Antibody design against a cytokinin riboside 5'-monophosphate phosphoribohydrolase from Bacteroidota

Target sequence: MIKTVSVFCSSSNKIDRRYFGEADRLGKILALRDIVCYTGAGSSGLMYEVERSVLDNGGKCVGVIPQFMIDKKWLHEGLSEVIAVNTMAERKDILRDVADAIIVLAGGVGTFDELFETLALKQLGLFFKPIIIINTNGYFDEILRMLDKTVVENFMQEENKAMWQVISSTEELPAALEKPVEWHKDRIKFTYIEG

Starting antibody Fv, numbered sequentially along each chain: VH: QVQLVQSGAEVKKPGSSVKVSCKVSGGKFRIYAYNWVRQAPGQGLEWMGRISLLFGTTNYAQKFQGRVTITADESTSTAYMELSSLRSEDTAVYYCARSRPLTPLDIWGQGTMVTVSS VL: DIQMTQSPSSLSASVGDRVTITCQASQDIRKYVNWYQHKPGKAPNLLISDRSNLETGVPSRFSGSGSGTHFTFTISSLQPEDIATYYCQHYYGNLIWTFGQGTKLEIK

This is the structural model for those sequences.
Amino acid sequence: MIKTVSVFCSSSNKIDRRYFGEADRLGKILALRDIVCYTGAGSSGLMYEVERSVLDNGGKCVGVIPQFMIDKKWLHEGLSEVIAVNTMAERKDILRDVADAIIVLAGGVGTFDELFETLALKQLGLFFKPIIIINTNGYFDEILRMLDKTVVENFMQEENKAMWQVISSTEELPAALEKPVEWHKDRIKFTYIEG
Amino acid sequence: QVQLVQSGAEVKKPGSSVKVSCKVSGGKFRIYAYNWVRQAPGQGLEWMGRISLLFGTTNYAQKFQGRVTITADESTSTAYMELSSLRSEDTAVYYCARSRPLTPLDIWGQGTMVTVSS
Amino acid sequence: DIQMTQSPSSLSASVGDRVTITCQASQDIRKYVNWYQHKPGKAPNLLISDRSNLETGVPSRFSGSGSGTHFTFTISSLQPEDIATYYCQHYYGNLIWTFGQGTKLEIK
């Protein structure tokens, strides 16, 4: 049973309103299902939209944010709880540790960093929780094609595609949370090492 | 299989203290809060307090404020509850139970019987 | 501290009966109530979280409802294995958590 979710997403404000619509709906789904939402505690963009939506719908939202960002006034002050950390690495560790699932919305290099570090840990058998990519507007199509190419070019195996799940909208999210794609410890054997 | 394994039964004299341990195995320690709940004979469940490692906070029920101390040792993955100035009405089974931040108590220890008698 | 008042304190019912237990909070706790089952010699067991969320492995005959200050726990068709004491508990929005006094359930 998924009781907690960490959301990886952008803090950029100047993006298509369809991204904000999906972030708002994500927050509603999490709140109404009594899932505690973890974010980077940001005060702008999709990150803020998720946080606001969770809180406006009576849910619980916990932020994980480095002290230097708090000092820059980037913290969303209305969060249920805030975990102040010292480094970006610590932030990512906690966001993974607390989650029963990871949800990924559109974002830039910070979002990609969070996603790919989690995927790398999953491939190494150091993380096992579901990763659900919400591919609004096909935003992740190029990344997904590149991930397909890693398998075609033998940098990864077909079985490694089970490390993430893609849905096209939040409408599919309740089903994905109910029956997430499983990733098991013995799949670490699919890392090719000739020896 | 996360398990919370508590220390064994104790018999104590009035006015003394007791310290019950709760060792966590099979899971991460630092991301959880550790709660203490007791049940005296013929009575209901009573929440005593909690330590939240992730928030660095400790909270106590008003009834136990000043007599209870809850601590944790990350190096041994063990939470502790110490109750001082024991009275006969402190005779109870003491449970540790874990929760993630802002979630319900999901996993409980087996309980520790503490008997306070002269 | 928020007070949680359960009623009734004890209840006797036949197998197959519908059983209802209520819990009153001393202030508005929205939906943040849990329900636990406690059998002698065992640790308490979480049945329902956040008013109405059935925990994994808990039979569908158990349910919860309510909001604000008034909450209800229901067993739709009582089974022999349901003999236990049941507790409500508030757990969020206040740093101090509180259990209700408990409801002892017996089979006639």

All structures and binding effects described here were inferred by computation, not observed in experiments.

Candidate 1. Light-chain Y91→K replaced a CDR-L3 tyrosine that hydrogen-bonded to target K60. Predicted affinity fell sharply, and the antibody could not be placed reliably on the target. Losing the tyrosine's hydrogen bond was a likely cause, perhaps compounded by setting one positive charge beside another. The starting design was kept.

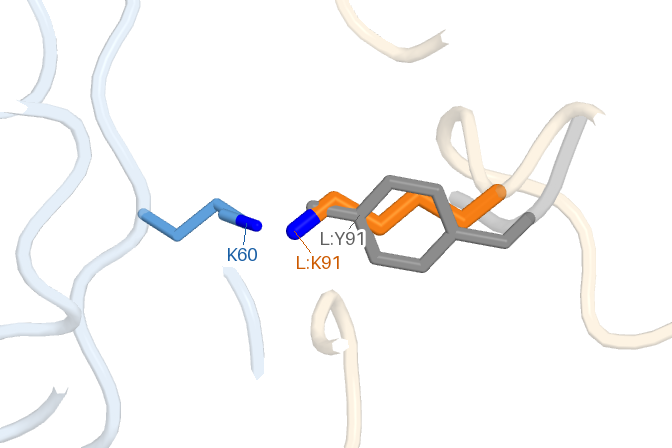
Light-chain Y91→K overlaid on the earlier pose near target K60, with the old side chain gray, the new one orange and target residues blue. Each close-up shows one of several predicted models, with close polar atoms joined by dashes; the description keeps to bonds found in a majority of the models.

Candidate 2. Heavy-chain I31→T altered a CDR-H1 residue that rested against target D97. Computed binding went down steeply, leaving no dependable model of the complex, and the replacement was dropped. Threonine is smaller and more polar than isoleucine, which suggested that this position needed nonpolar bulk even beside an acidic residue.

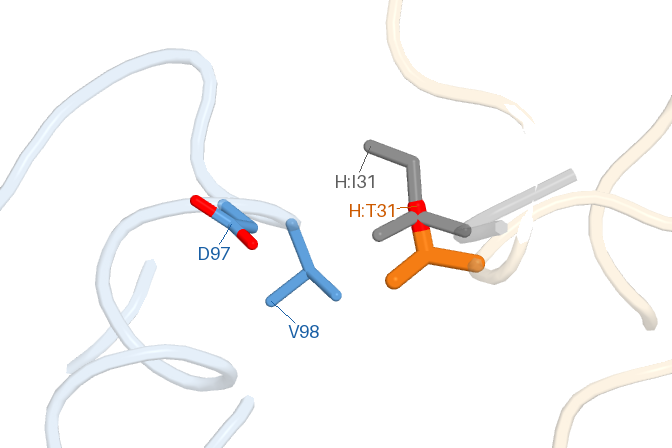
Heavy-chain I31→T overlaid on the earlier pose, with target D97 and V98.

Candidate 3. In CDR-H2, heavy-chain F55→L exchanged a ring that lay against target E81 and I83 for a branched side chain. Predicted binding was much stronger, and this became the best design so far. The leucine kept the contact with E81 but lost I83, so the contacts alone did not explain the gain. A smaller side chain may have let the loop settle more comfortably against the target strand.

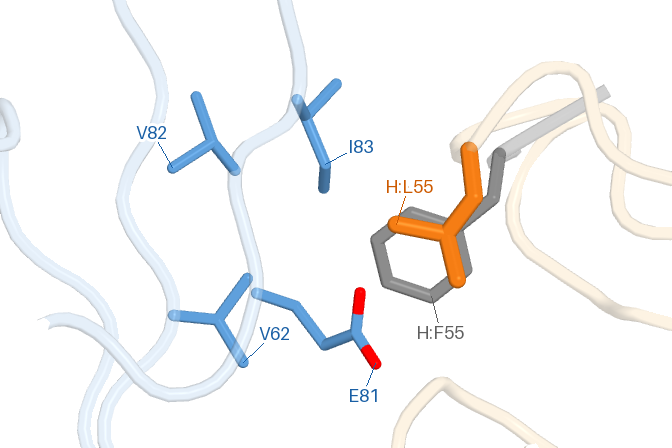
Heavy-chain F55→L with target V62, E81, V82 and I83.

Candidate 4. Three light-chain replacements came together: R30→G, Y32→F and Y91→N. R30 had grazed target G58, Y32 had leaned on target K60, and Y91 had hydrogen-bonded to that same lysine. Predicted affinity decreased greatly, so none was adopted. F32 still met K60, but G30 made no lasting contact and the short N91 scarcely reached the lysine. The missing hydrogen bond was a plausible cause, as in candidate 1, though the effects could not be separated.

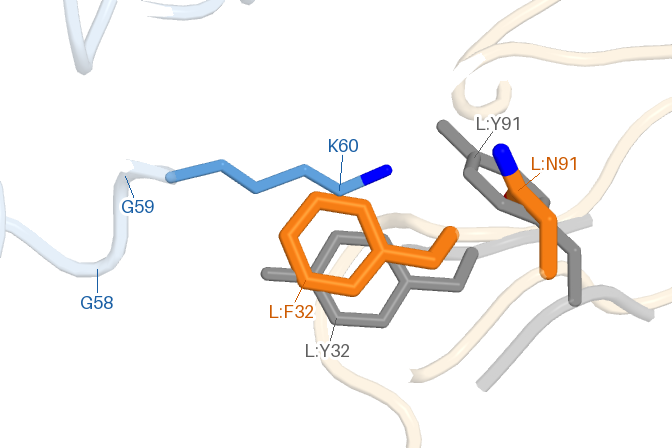
Light-chain Y32→F and Y91→N with target G58, G59 and K60.

Candidate 5. Heavy-chain T103→I was combined with light-chain D50→T and T56→L. T103 had brushed target T4 and V36, and T56 had brushed target M1. D50 had formed a salt bridge with target K60 while lying against the like-charged target D34. The set was predicted to be very damaging and was discarded. No trustworthy pose emerged. Removing the salt bridge may have cost more than was gained by relieving repulsion from D34, but the other replacements could also have contributed.

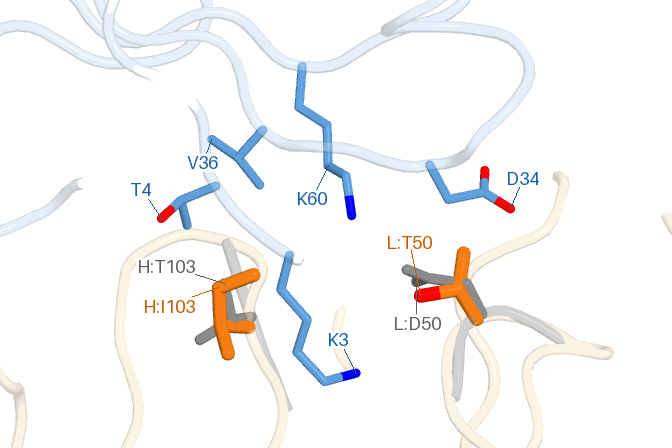
Light-chain D50→T and heavy-chain T103→I overlaid on the earlier pose, with target K3, T4, D34, V36 and K60.

Candidate 6. Heavy-chain R30→H and L102→Y accompanied light-chain Y91→G. R30 had no stable target contact, L102 had a backbone hydrogen bond to target K60 and lay against K60 and E81, and Y91 hydrogen-bonded to K60. Predicted binding was far weaker, and the set was rejected. H30 gained a hydrogen bond to target D97, while Y102 gained one to E81 and touched target K60 and S80. However, both earlier hydrogen bonds to K60 disappeared, and light-chain Y32 lost its contact there. The new bonds apparently could not make up for a looser hold on this lysine.

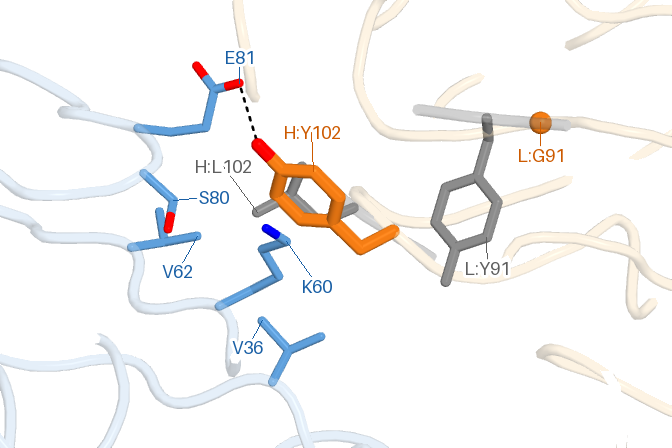
Heavy-chain L102→Y and light-chain Y91→G with target V36, K60, V62, S80 and E81.

Candidate 7. Heavy-chain L54→Y and T103→W were tried with light-chain Y91→E. L54 had nestled against target I83 and I94, T103 had lightly touched target T4 and V36, and Y91 had bonded to target K60. Computed binding dropped a long way, with the complex's arrangement left uncertain, and nothing was retained. Glutamate could in principle pair with K60, but it may not have reproduced the tyrosine's reach and shape. The two large rings might also have crowded the interface.

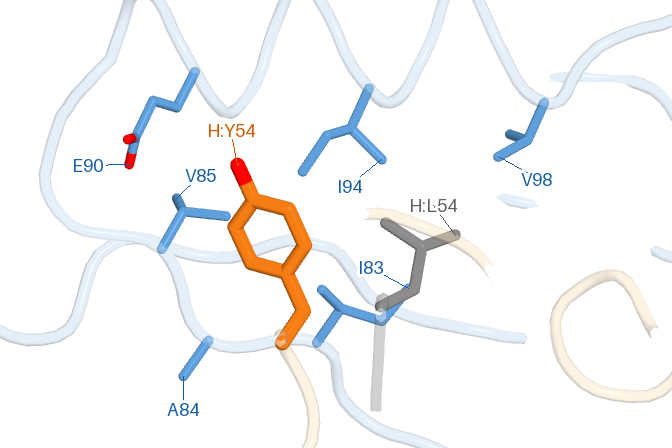
Heavy-chain L54→Y with target I83, A84, V85, E90, I94 and V98.

Candidate 8. Light-chain Y32→F, now alone, removed the hydroxyl from a CDR-L1 ring lying against target K60. The replacement was predicted to be tolerated, with no clear gain, so the best design so far stayed in place. Phenylalanine preserved the contact, suggesting that the hydroxyl was dispensable and that the loss in candidate 4 came mainly from its other replacements.

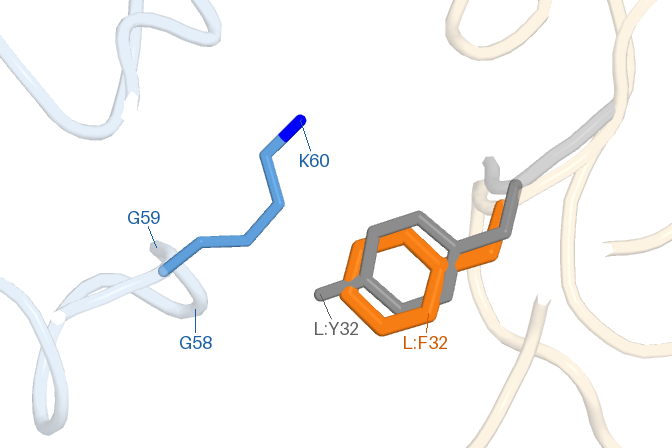
Light-chain Y32→F with target G58, G59 and K60.

Candidate 9. Heavy-chain R30→Y joined light-chain R30→K and Y32→F. The heavy-chain arginine had no persistent target contact, the light-chain arginine skimmed target G58, and Y32 rested on target K60. Predicted affinity rose, and all three were carried forward. Y30 lay against target I94 and D97 and hydrogen-bonded to D97, as suits a nonpolar ring with a polar tip. K30 made no lasting contact, and F32 stayed on K60. Elsewhere, heavy-chain L55 reached target I83 and light-chain N53 pressed against target D34. The new tyrosine was the likeliest contributor, although it was not tested alone.

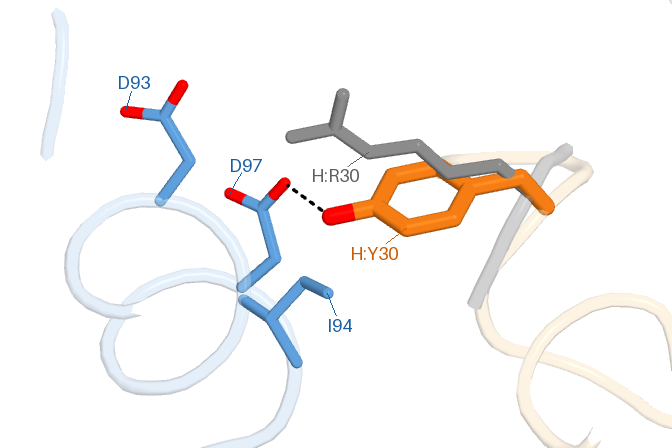
Heavy-chain R30→Y with target D93, I94 and D97.

Candidate 10. Heavy-chain Y30→A was made together with light-chain D50→I and Y91→N. Y30 had engaged target I94 and D97, D50 had adjoined target D34 and paired with K60, and Y91 had hydrogen-bonded to K60. Predicted affinity decreased drastically, no binding arrangement was convincing, and the candidate was set aside. Removing polar partners of both D97 and K60 probably weakened two parts of the interface at once.

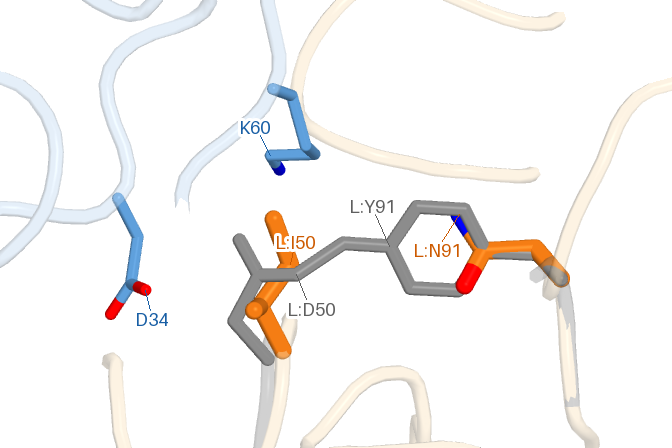
Light-chain D50→I and Y91→N overlaid on the earlier pose, with target D34 and K60.

Candidate 11. The light chain received F32→I, T56→N and N94→Q. F32 had lain against target K60, while T56 and N94 had only grazed target M1 and E81, respectively. Computed binding was essentially unchanged, and the replacements were not kept. N56 and Q94 remained marginal, I32 had no stable contact, and light-chain N53 no longer pressed against target D34. The ring at position 32 therefore seemed less important than the polar partners of K60.

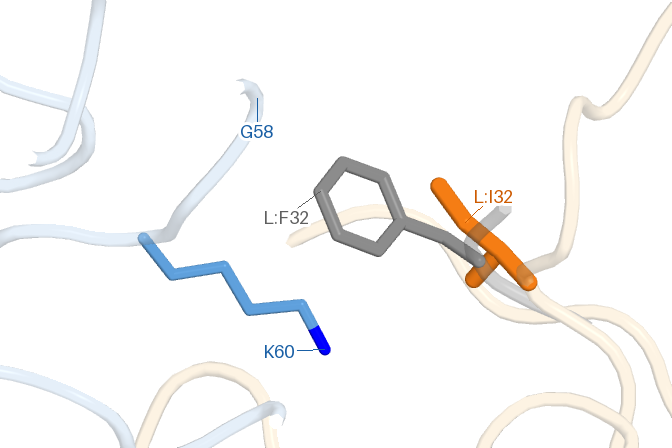
Light-chain F32→I with target G58 and K60.

Candidate 12. Heavy-chain P104→Y replaced a CDR-H3 proline that had no sustained contact with the target. Predicted binding was weaker, and the proline stayed. Yet the tyrosine touched and hydrogen-bonded to target K3, and heavy-chain R100 gained packing against target T4. These additions did not explain the decline. Proline restricts the backbone, so it may have helped by holding the loop in shape.

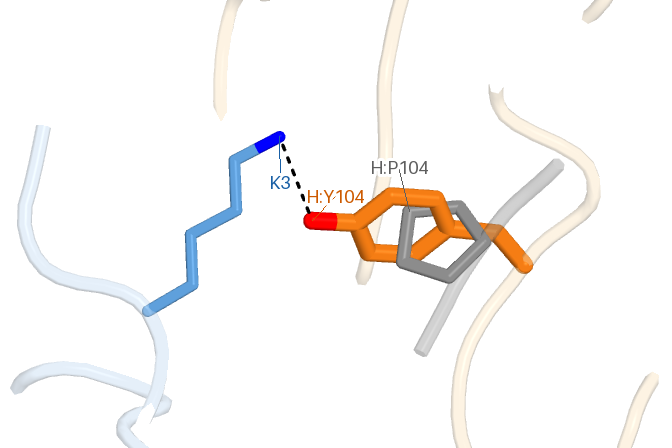
Heavy-chain P104→Y with target K3.

Candidate 13. Heavy-chain K28→E reversed the charge of a CDR-H1 residue that lay against target D97 and formed a salt bridge with it. Predicted affinity fell heavily, and the lysine was retained. The complex could no longer be modelled with confidence, most likely because an attraction to D97 had become a repulsion.

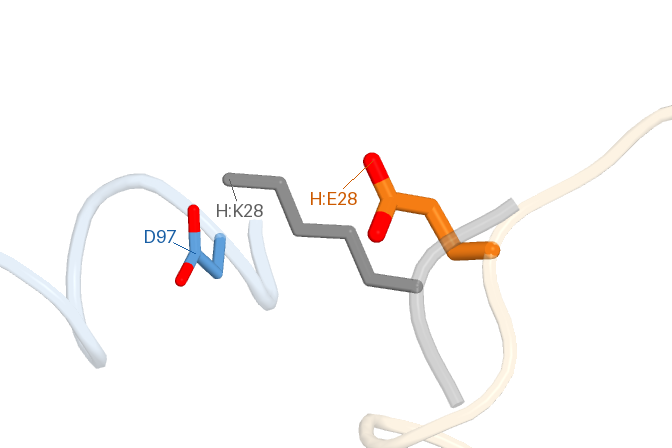
Heavy-chain K28→E with target D97.

Candidate 14. Heavy-chain T103→L changed the CDR-H3 residue that only brushed target T4 and V36. This was predicted to be advantageous and gave a new best design so far. Leucine made firm contact with target K3 and V36, probably because its longer nonpolar side chain reached the valine and the lysine's hydrocarbon stem. Isoleucine and tryptophan had appeared here only in unfavorable combinations, so their own effects remained unknown.

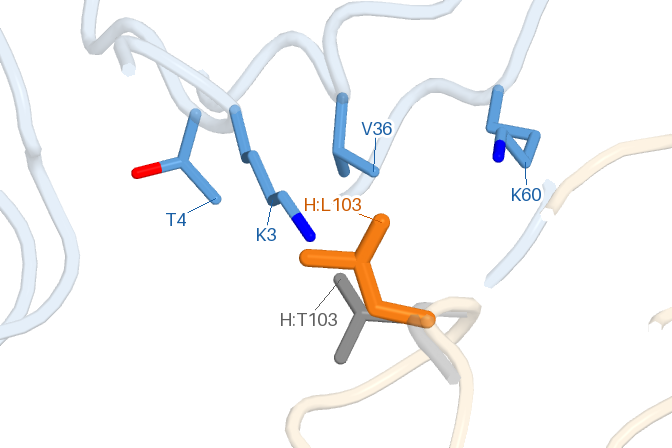
Heavy-chain T103→L with target K3, T4, V36 and K60.

Candidate 15. Heavy-chain A33→V and P101→I were combined with light-chain L95→K. P101 had slight contact with target V36 and Y38, and the other two had no regular target partner. Computed binding went up, and all three were adopted. I101 settled against target E81 and I83, while heavy-chain L55 gave up its contact with I83. V33 and K95 still had no steady partner. Better nonpolar coverage of the strand by I101 was a reasonable explanation, but indirect effects of the other two could not be excluded.

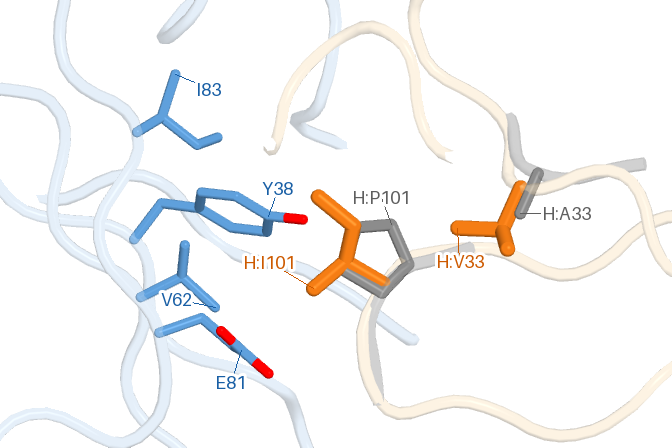
Heavy-chain P101→I and A33→V with target Y38, V62, E81 and I83.

Candidate 16. Light-chain T56→Q lengthened a CDR-L2 side chain that scarcely touched target M1. Predicted affinity held about level, and the threonine was kept. Glutamine met M1 just as lightly, as asparagine had in candidate 11, suggesting that this edge of the interface contributed little.

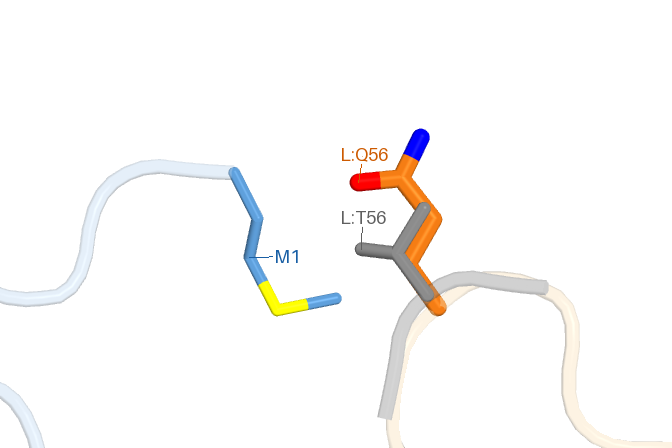
Light-chain T56→Q with target M1.

Candidate 17. Light-chain Y92→L replaced a CDR-L3 tyrosine that rested on target K60 and hydrogen-bonded to target S80. Predicted binding was about the same, so the replacement was not adopted. Leucine kept neither interaction. The contacts did not explain this tolerance, though an exposed hydrogen bond may add little when water can take its place.

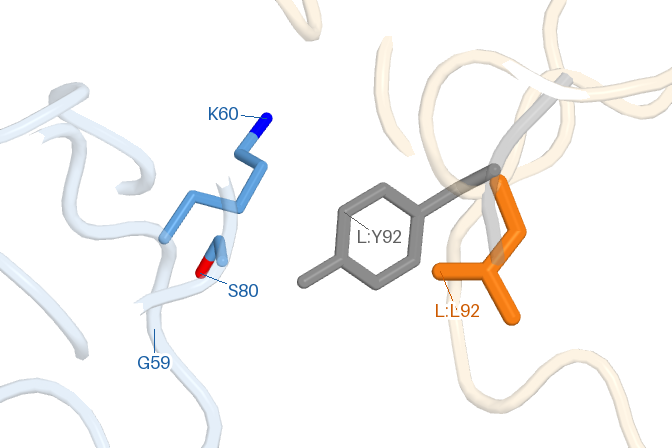
Light-chain Y92→L with target G59, K60 and S80.

Candidate 15 was the best design overall, with a confidently modelled interface and much stronger predicted binding than the starting antibody. It carried heavy-chain R30→Y, A33→V, F55→L, P101→I and T103→L, and light-chain R30→K, Y32→F and L95→K.

Final sequence: VH: QVQLVQSGAEVKKPGSSVKVSCKVSGGKFYIYVYNWVRQAPGQGLEWMGRISLLLGTTNYAQKFQGRVTITADESTSTAYMELSSLRSEDTAVYYCARSRILLPLDIWGQGTMVTVSS VL: DIQMTQSPSSLSASVGDRVTITCQASQDIKKFVNWYQHKPGKAPNLLISDRSNLETGVPSRFSGSGSGTHFTFTISSLQPEDIATYYCQHYYGNKIWTFGQGTKLEIK

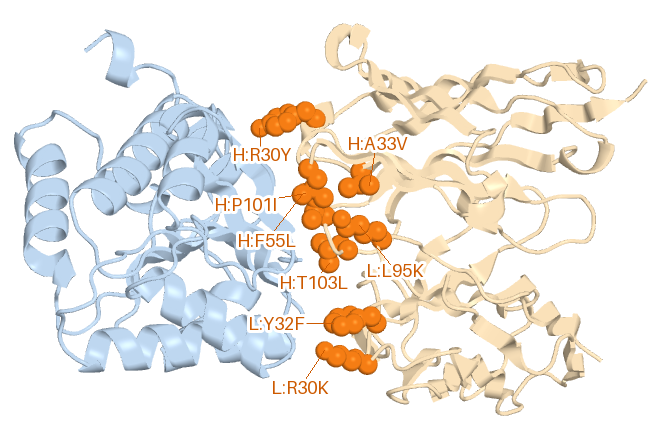
The whole final complex, with the target pale blue, the antibody pale orange and side chains that differ from the start as orange spheres.

The predictions favored a binder that held two charged target residues, K60 and D97. K60 was met by a hydrogen-bonding tyrosine at light-chain 91, an aspartate at light-chain 50 and the backbone of heavy-chain L102. D97 was met by a positive lysine at heavy-chain 28, a hydrogen-bonding tyrosine at 30 and a nonpolar isoleucine at 31. The support for Y91, K28 and I31 was the most direct, since each was replaced alone. Salt bridges from heavy-chain R100 to target D100, light-chain K31 to target D34 and light-chain E55 to target K3 were also present but went untested.

Across the target's strands, the predictions favored medium-sized aliphatic side chains on the heavy chain: L54 against target I83 and I94, L55 against E81, I101 against E81 and I83, and L103 against V36. Light-chain positions 32, 56 and 92 appeared more permissive. The predictions argued against replacing light-chain Y91, placing an acid at heavy-chain 28, putting a small polar residue at heavy-chain 31, or trading heavy-chain P104 for a tyrosine, even though that ring added contacts.